Substitutions in a nanobody directed at RimP

The target was ribosome maturation factor RimP from Synechococcales.

Target sequence: MAHPPLEPIEALASATAQSLGFLMESVVLHSHRAPQALIVAVRKGDGSDVNLDDCASFSQAFGEALETGELLTGAYVLEITSPGLGDVLQQDRDFRSFRGFPVCVRQRDAKGGEIQREGTLLGRDADAVELNLRGRIQRIPRSDVLEVRLTSPSA

Starting nanobody, numbered sequentially along its chain: EVQLQASGGGFVQPGGSLRLSCAASGYILRRFGTGWFRQAPGKEREFVSAIGSVSSSLTYYADSVKGRFTISRDNSKNTVYLQMNSLRAEDTATYYCAPLLFGFGGIIAVFSNYWGQGTQVTVSS

Predicted structure:
Amino acid sequence: MAHPPLEPIEALASATAQSLGFLMESVVLHSHRAPQALIVAVRKGDGSDVNLDDCASFSQAFGEALETGELLTGAYVLEITSPGLGDVLQQDRDFRSFRGFPVCVRQRDAKGGEIQREGTLLGRDADAVELNLRGRIQRIPRSDVLEVRLTSPSA
Amino acid sequence: EVQLQASGGGFVQPGGSLRLSCAASGYILRRFGTGWFRQAPGKEREFVSAIGSVSSSLTYYADSVKGRFTISRDNSKNTVYLQMNSLRAEDTATYYCAPLLFGFGGIIAVFSNYWGQGTQVTVSS
Repeated sequence: MAHPPLEPIEALASATAQSLGFLMESVVLHSHRAPQALIVAVRKGDGSDVNLDDCASFSQAFGEALETGELLTGAYVLEITSPGLGDVLQQDRDFRSFRGFPVCVRQRDAKGGEIQREGTLLGRDADAVELNLRGRIQRIPRSDVLEVRLTSPSA
Repeated sequence: EVQLQASGGGFVQPGGSLRLSCAASGYILRRFGTGWFRQAPGKEREFVSAIGSVSSSLTYYADSVKGRFTISRDNSKNTVYLQMNSLRAEDTATYYCAPLLFGFGGIIAVFSNYWGQGTQVTVSS
């Protein structure tokens, strides 16, 4: 089966992400679809949320590089996404709607590793996600937040 | 910052019709196109159709829906529509809308993190 090699596309995606201050998480090519689907997961290198304008900047730069290199032929859809879909709170509406619900926050720690905190969601503003951790209010800078997801309440 | 919200799904018999709506802000529609996607249980999400921003007349359809589905936009209502005709059992799925960009020989990008909960379409005899 002849299809474009993924390695040059991955390399190009990674280089494009790095030049714009993003971290490329993964690249998947579904060459069997019509149109083909090229799915790229990115986040900001500093851990900040990827917003719509960030996705547009990445996709425009990466799309131009793909065309210049002629790495894909035929029609395709470039899909830009972030890790942690599903029960993940993403929209400001989600953070308003689920205020008071138990959540798990994955965050970057000071050593560059990852920690998780479970608490009651108090909200998200421009700077931070706010939790009630067993009676203590914690503000986690958005730049440190990797994911916020709903947890199942104890029955 | 503003999400796209799909609505208008329902139960319909094969051969029937439905019209889906995707509400967006004027800001989104001036800057981005809108794409429709669908996902059936146990299947991967697939592209259905797309329309350009308010300044564009570009449209695109997946081969599986060409001739049966029509995408349109009412700029005064900040709403994109997907008119689905001649529905088949295979069209059963949750339908989502998302912002996208047109460019380099077609659809360049879809921003799936900005999808709403979607709207269910069930085609069953």

All structures and binding changes described here were predicted by computation, and none was observed experimentally.

Step 1. Val110→Pro and Asn113→Gln were made in the binder's CDR3. The starting design, which served as the template, had no reliable placement on the target, so neither old residue had assignable contacts. The variant scored below the template and was discarded. It also lacked a dependable pose, leaving no contacts to explain the result, although proline removes a backbone NH and may have restricted the loop unfavorably.

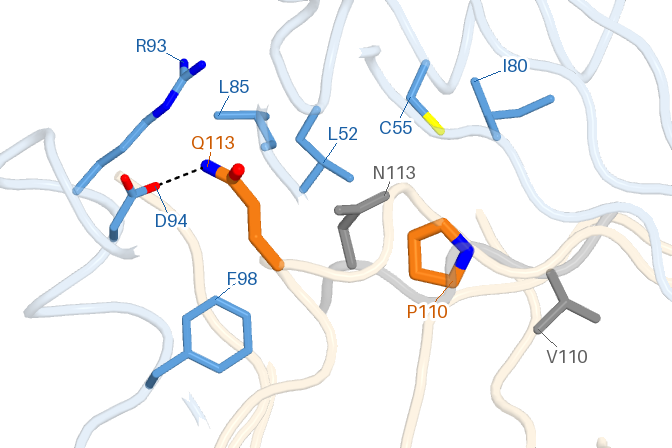
Val110→Pro and Asn113→Gln with target residues including Leu52, Cys55 and Ile80; in close-ups, old side chains are gray, new ones orange and target residues blue. Dashes in these pictures mark polar contacts in a single prediction; the text goes by what most predictions agree on, which may be fewer bonds.

Step 2. The same two positions, still without defined partners, received Val110→Thr and Asn113→Gly. Predicted binding was essentially unchanged, and the template was retained. A polar side chain of valine's shape, combined with a more flexible backbone nearby, left the binding mode unresolved.

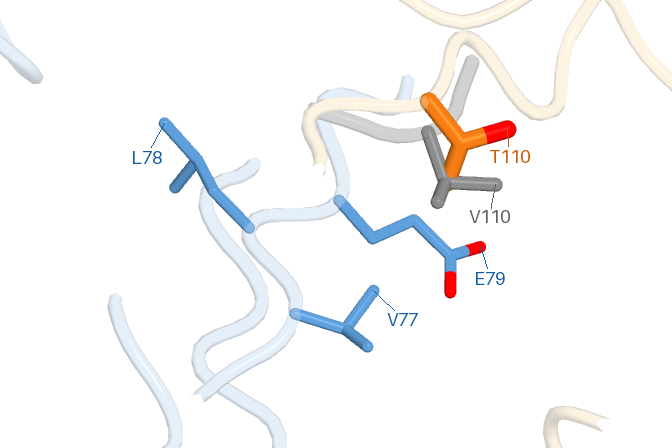
Val110→Thr with target Val77, Leu78 and Glu79.

Step 3. Ile108→Gly, Phe111→Leu and Asn113→Gly reduced or removed three CDR3 side chains, none with established contacts. This variant scored about level with the template and was not carried forward. Its position on the target remained uncertain, so the result said little about what these residues might contribute to a formed interface.

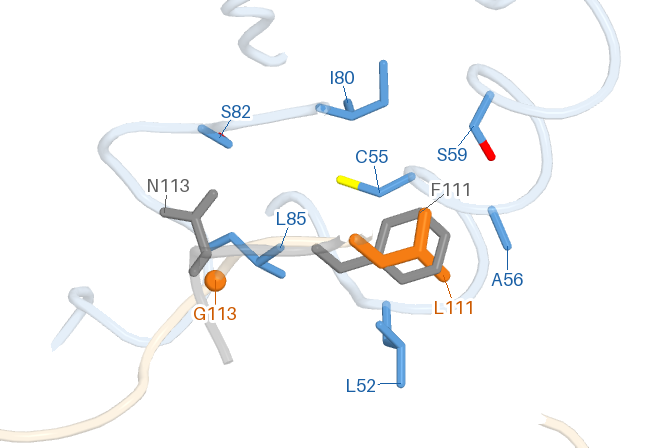
Phe111→Leu and Asn113→Gly with target residues including Leu52, Cys55, Ile80 and Ser82.

Step 4. Val110→Glu and Ser112→Glu put two negative charges into CDR3, again at positions with no known partners. The pair was predicted to weaken binding and was dropped. No credible pose emerged. Repulsion from the acid-rich target was a possible cause, but there were no contacts to confirm it.

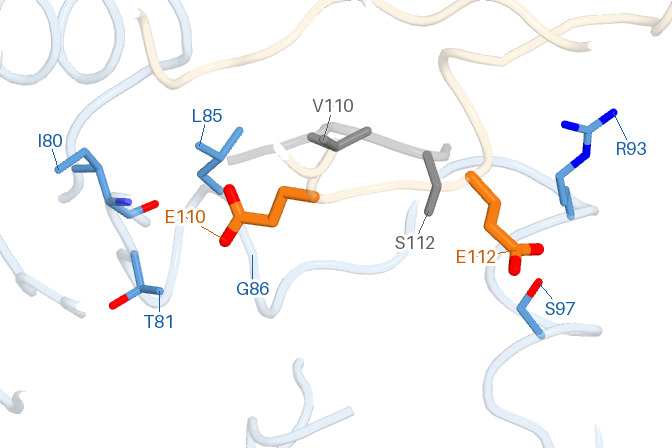
Val110→Glu and Ser112→Glu with target residues including Ile80, Thr81 and Arg93, the old binder overlaid on the new pose.

Step 5. Thr34→Val exchanged a hydroxyl for a methyl group in CDR1, where the threonine had no assignable contacts. The substitution was predicted to improve binding, and the variant became the template. The nanobody now had a defined pose, yet Val34 made no consistent contact with the target, so contacts did not explain the gain. This position usually faces the nanobody core, where a nonpolar side chain may have supported the neighboring loops better.

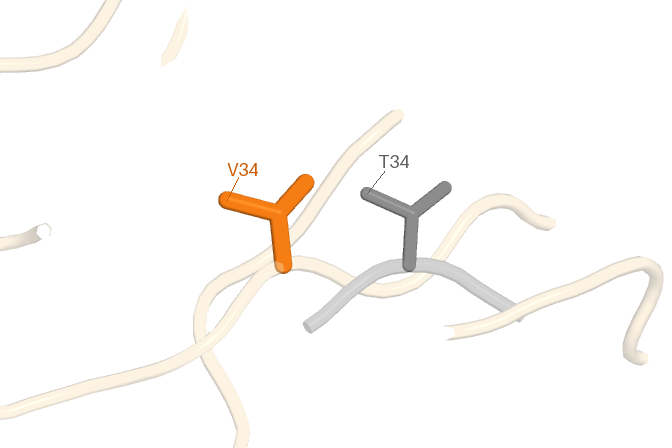
Thr34→Val, with no target residue near enough to be drawn.

Step 6. Phe104→Asn and Ser112→Leu were combined in CDR3. Phe104 had only grazed Glu67 on a target helix. Ser112 had lain against Glu79 of a target strand, hydrogen bonding to Glu79 and Thr81 and pairing its backbone with that of Ile80. The modelled interface improved, and both substitutions entered the template. Leu112 kept the backbone bond and rested against Glu79 and Thr81, while Asn104 remained marginal. The pose shifted, bringing binder framework residue Phe37 against target Glu79 and breaking a hydrogen bond from binder Tyr114 to the backbone of target Val50. Added packing along the strand may have outweighed the lost hydrogen bonds, but neither substitution was tested alone.

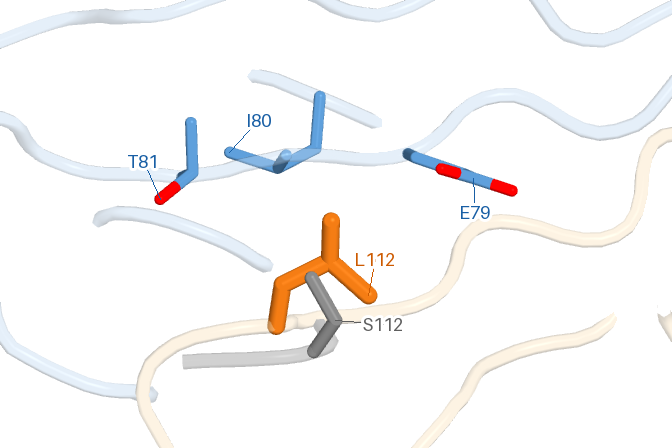
Ser112→Leu with target Glu79, Ile80 and Thr81, the old binder overlaid on the new pose.

Step 7. Phe32→Tyr in CDR1 accompanied Leu112→Thr. Phe32 had contacted Leu52 and Ala56 on the target helix, and Leu112 had covered Glu79 and Thr81 while bonding to the Ile80 backbone. The result was a poorer predicted binder, and the template stood. In a shifted pose, Tyr32 gained a hydrogen bond to target Asp53 and kept Leu52 but lost Ala56, while Thr112 lost only Thr81. Binder Asn113 also left target Ser82, and binder Arg45 moved away from the like-charged target Arg33. The lost packing apparently cost more than the new bond and reduced repulsion returned.

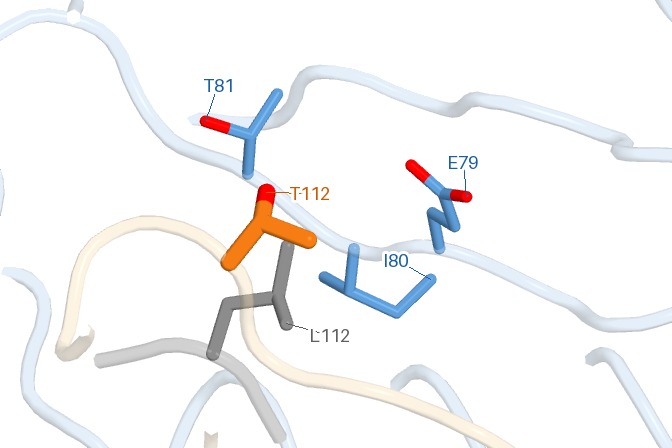
Leu112→Thr with target Glu79, Ile80 and Thr81.

Step 8. Phe32→Gly and Leu101→Arg altered two residues facing the target helix. Phe32 had touched Leu52 and Ala56, and Leu101 in CDR3 had touched Ala56 and Gln60. The variant scored far below the template and was rejected. It could no longer be placed reliably on the target. Deleting a ring and introducing a charge probably disrupted the nonpolar cover around Ala56, although the two effects could not be separated.

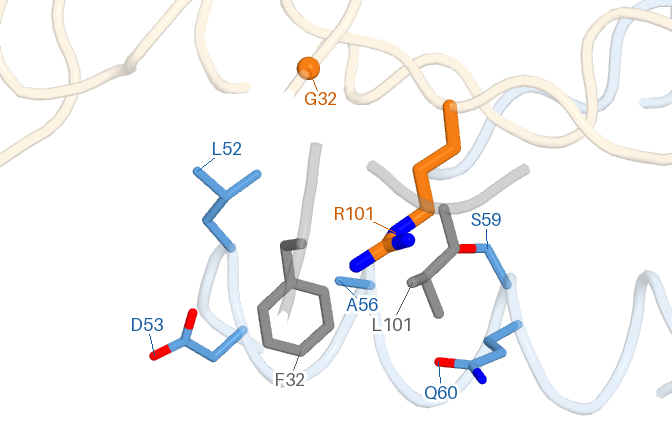
Leu101→Arg and Phe32→Gly with target Leu52, Asp53, Ala56, Ser59 and Gln60.

Step 9. Arg31→Leu replaced a CDR1 residue that had formed a salt bridge with target Asp53. This single substitution was predicted to impair binding and was not kept. Leu31 found no lasting partner, and as the pose moved, binder Tyr27 lost its hydrogen bond to Asp53 and binder Phe111 lost contact with target Ser59. The charge pair had probably helped to hold the binder in register on the helix, a role that leucine could not fill.

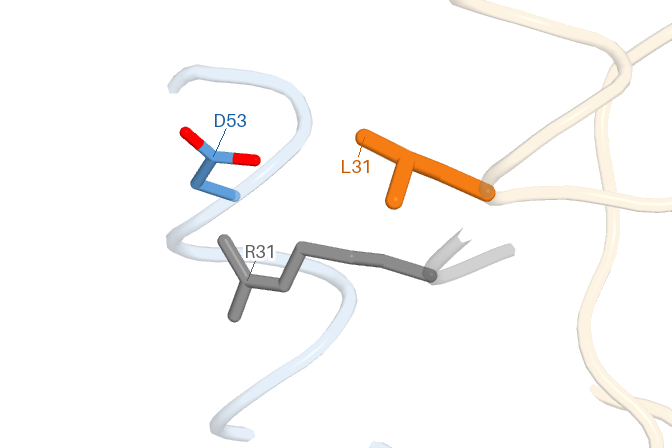
Arg31→Leu with target Asp53.

Step 10. Asn104→Phe restored the original CDR3 residue, alongside Ile108→Met. Asn104 had scarcely reached target Glu67, and Ile108 had shared a backbone hydrogen bond with target Leu78. The variant scored above the template and replaced it. Met108 preserved the backbone bond, and Phe104 now lay against both Glu64 and Glu67, presumably along their aliphatic portions. That added contact was a plausible source of the gain. However, the same ring had made little contact before step 6, so its fit may have depended on Met108 or the altered pose.

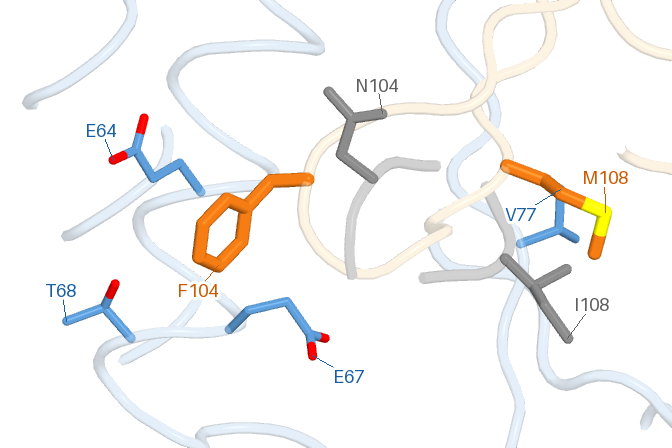
Ile108→Met and Asn104→Phe with target Glu64, Glu67, Thr68 and Val77.

Step 11. Phe32→Tyr and Leu112→Thr were applied to this template together with Asn113→Asp. Phe32 had contacted target Leu52 and Ala56, and Leu112 had contacted Glu79, Thr81 and the Ile80 backbone. Asn113 had touched target Thr81 and Ser82, hydrogen bonding to the former and to the backbone of the latter. The combination was predicted to strengthen binding, and all three substitutions were carried forward. Tyr32 added the bond to Asp53 while this time retaining both Leu52 and Ala56. Thr112 kept only Glu79, and Asp113 maintained both hydrogen bonds but no longer lay against Ser82. Gaining a polar bond without sacrificing helix packing may explain the contrast with step 7. Asp113 could not be given the credit, because the template also differed at positions 104 and 108.

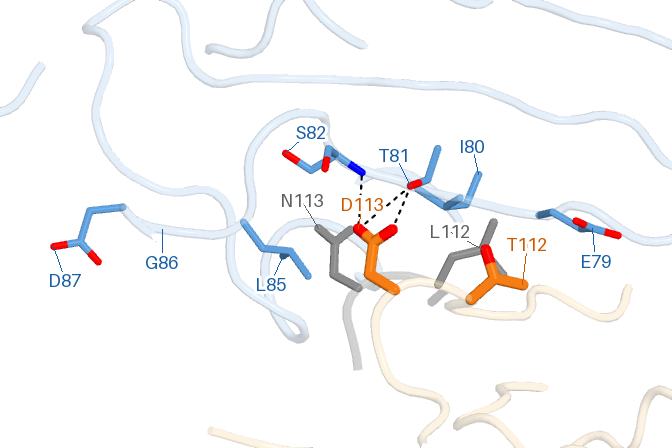
Asn113→Asp and Leu112→Thr with target residues including Glu79, Ile80, Thr81 and Ser82.

Step 12. Tyr32→Glu replaced the ring that had covered target Leu52 and Ala56 and hydrogen bonded to Asp53. The modelled interface deteriorated sharply, and the substitution was discarded. No trustworthy pose remained. Glutamate probably failed on two grounds, offering little nonpolar surface and placing a negative charge beside Asp53.

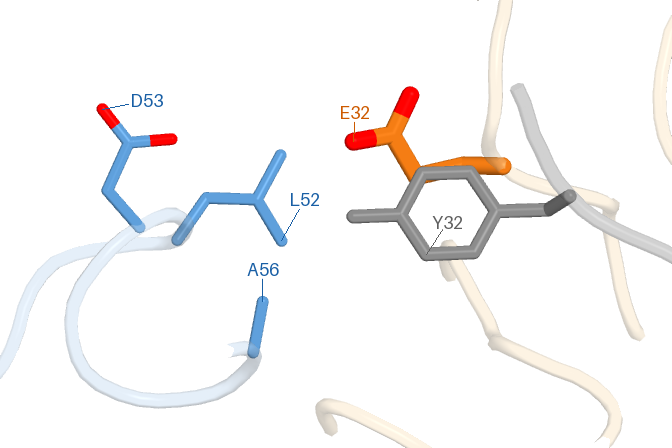
Tyr32→Glu with target Leu52, Asp53 and Ala56.

Step 13. Tyr32→Phe removed the hydroxyl from the residue contacting target Leu52, Asp53 and Ala56, and Phe111→Leu was made with it. Phe111 had bridged the target's helix and strand, touching Leu52, Cys55, Ala56, Ser59 and Ile80. This was a much poorer predicted binder, and the template was kept. The pose again became indeterminate. Because earlier templates had docked with Phe32, underfilling of the site at position 111 seemed the likelier cause, though it was not isolated.

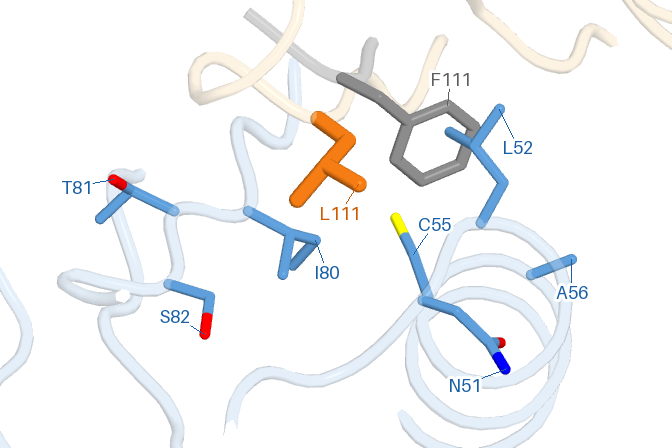
Phe111→Leu with target residues including Leu52, Cys55, Ala56 and Ile80.

Step 14. Tyr32→Asp, Leu101→Ser and Asp113→Thr were introduced together. Tyr32 had engaged target Leu52, Asp53 and Ala56, Leu101 had touched Ala56, and Asp113 had hydrogen bonded to Thr81 and the Ser82 backbone. The set was predicted to weaken binding greatly and was rejected. The binder had no settled position on the target. An acid at position 32 echoed step 12, and Ser101 presumably exposed Ala56 further, but the individual contributions were unknown.

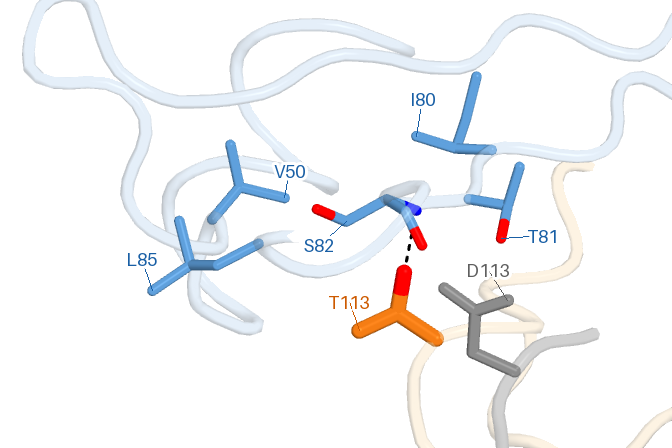
Asp113→Thr with target residues including Ile80, Thr81 and Ser82.

Step 15. Phe102→Asn and Phe111→Val removed two CDR3 rings. Phe102 had only brushed target Gln60, whereas Phe111 had contacted Leu52, Cys55, Ala56, Ser59 and Ile80. The variant scored far below the template and was not adopted. Val111 reached only Leu52 and Cys55, and Asn102 formed a hydrogen bond to Ser59. In the shifted pose, binder Leu101 met target Cys55, Met108 met Val77, and Thr112 paired with the Ile80 backbone. Binder Tyr32 left target Ala56, Tyr60 left Pro35, and Arg45 moved away from Arg33. The gains probably could not compensate for the poorly filled site between helix and strand, consistent with step 13.

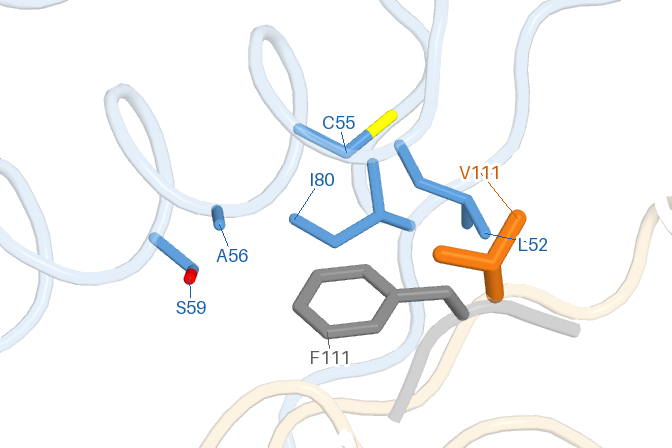
Phe111→Val with target Leu52, Cys55, Ala56, Ser59 and Ile80.

The best design was that of step 11, which had a confidently modelled interface and scored far above the start. Its net substitutions were Phe32→Tyr, Thr34→Val, Ile108→Met, Ser112→Thr and Asn113→Asp.

Final sequence: EVQLQASGGGFVQPGGSLRLSCAASGYILRRYGVGWFRQAPGKEREFVSAIGSVSSSLTYYADSVKGRFTISRDNSKNTVYLQMNSLRAEDTATYYCAPLLFGFGGIMAVFTDYWGQGTQVTVSS

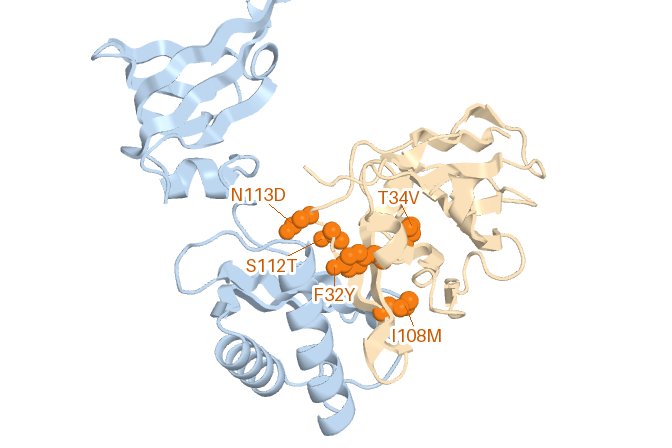
The final complex, with the target pale blue, the binder pale orange and side chains that differ from the start as orange spheres.

The predictions favored a binder that gripped the target's helix and adjacent strand together. On the helix, they favored a positive residue at binder position 31 to pair with Asp53, and an aromatic at 32 to cover Leu52 and Ala56, with tyrosine also able to bond to Asp53. A large ring at 111 spanned the site from Leu52 to Ile80. Nonpolar Leu101, Phe104 and Ile107 extended the binder's cover from target Ala56 to Glu67, and valine was preferred to threonine at the noncontacting position 34.

Along the strand, binder residues 108 and 110 paired their backbones with target Leu78 and Ile80, an arrangement that proline at 110 would be expected to disturb. Position 112 accommodated leucine or threonine depending on context, and asparagine or aspartate at 113 bonded to target Thr81 and Ser82. Binder framework residues completed the interface, with Glu44 and Arg45 forming salt bridges to target Arg33 and Glu79, respectively, and Phe47 and Tyr60 contacting Pro35, although none was varied. The predictions argued against removing the charge at 31 or placing an acid at 32. With less certainty, because these substitutions came in combinations, they also disfavored glycine at 32, polar or charged residues at 101, smaller side chains at 111 and paired glutamates at 110 and 112.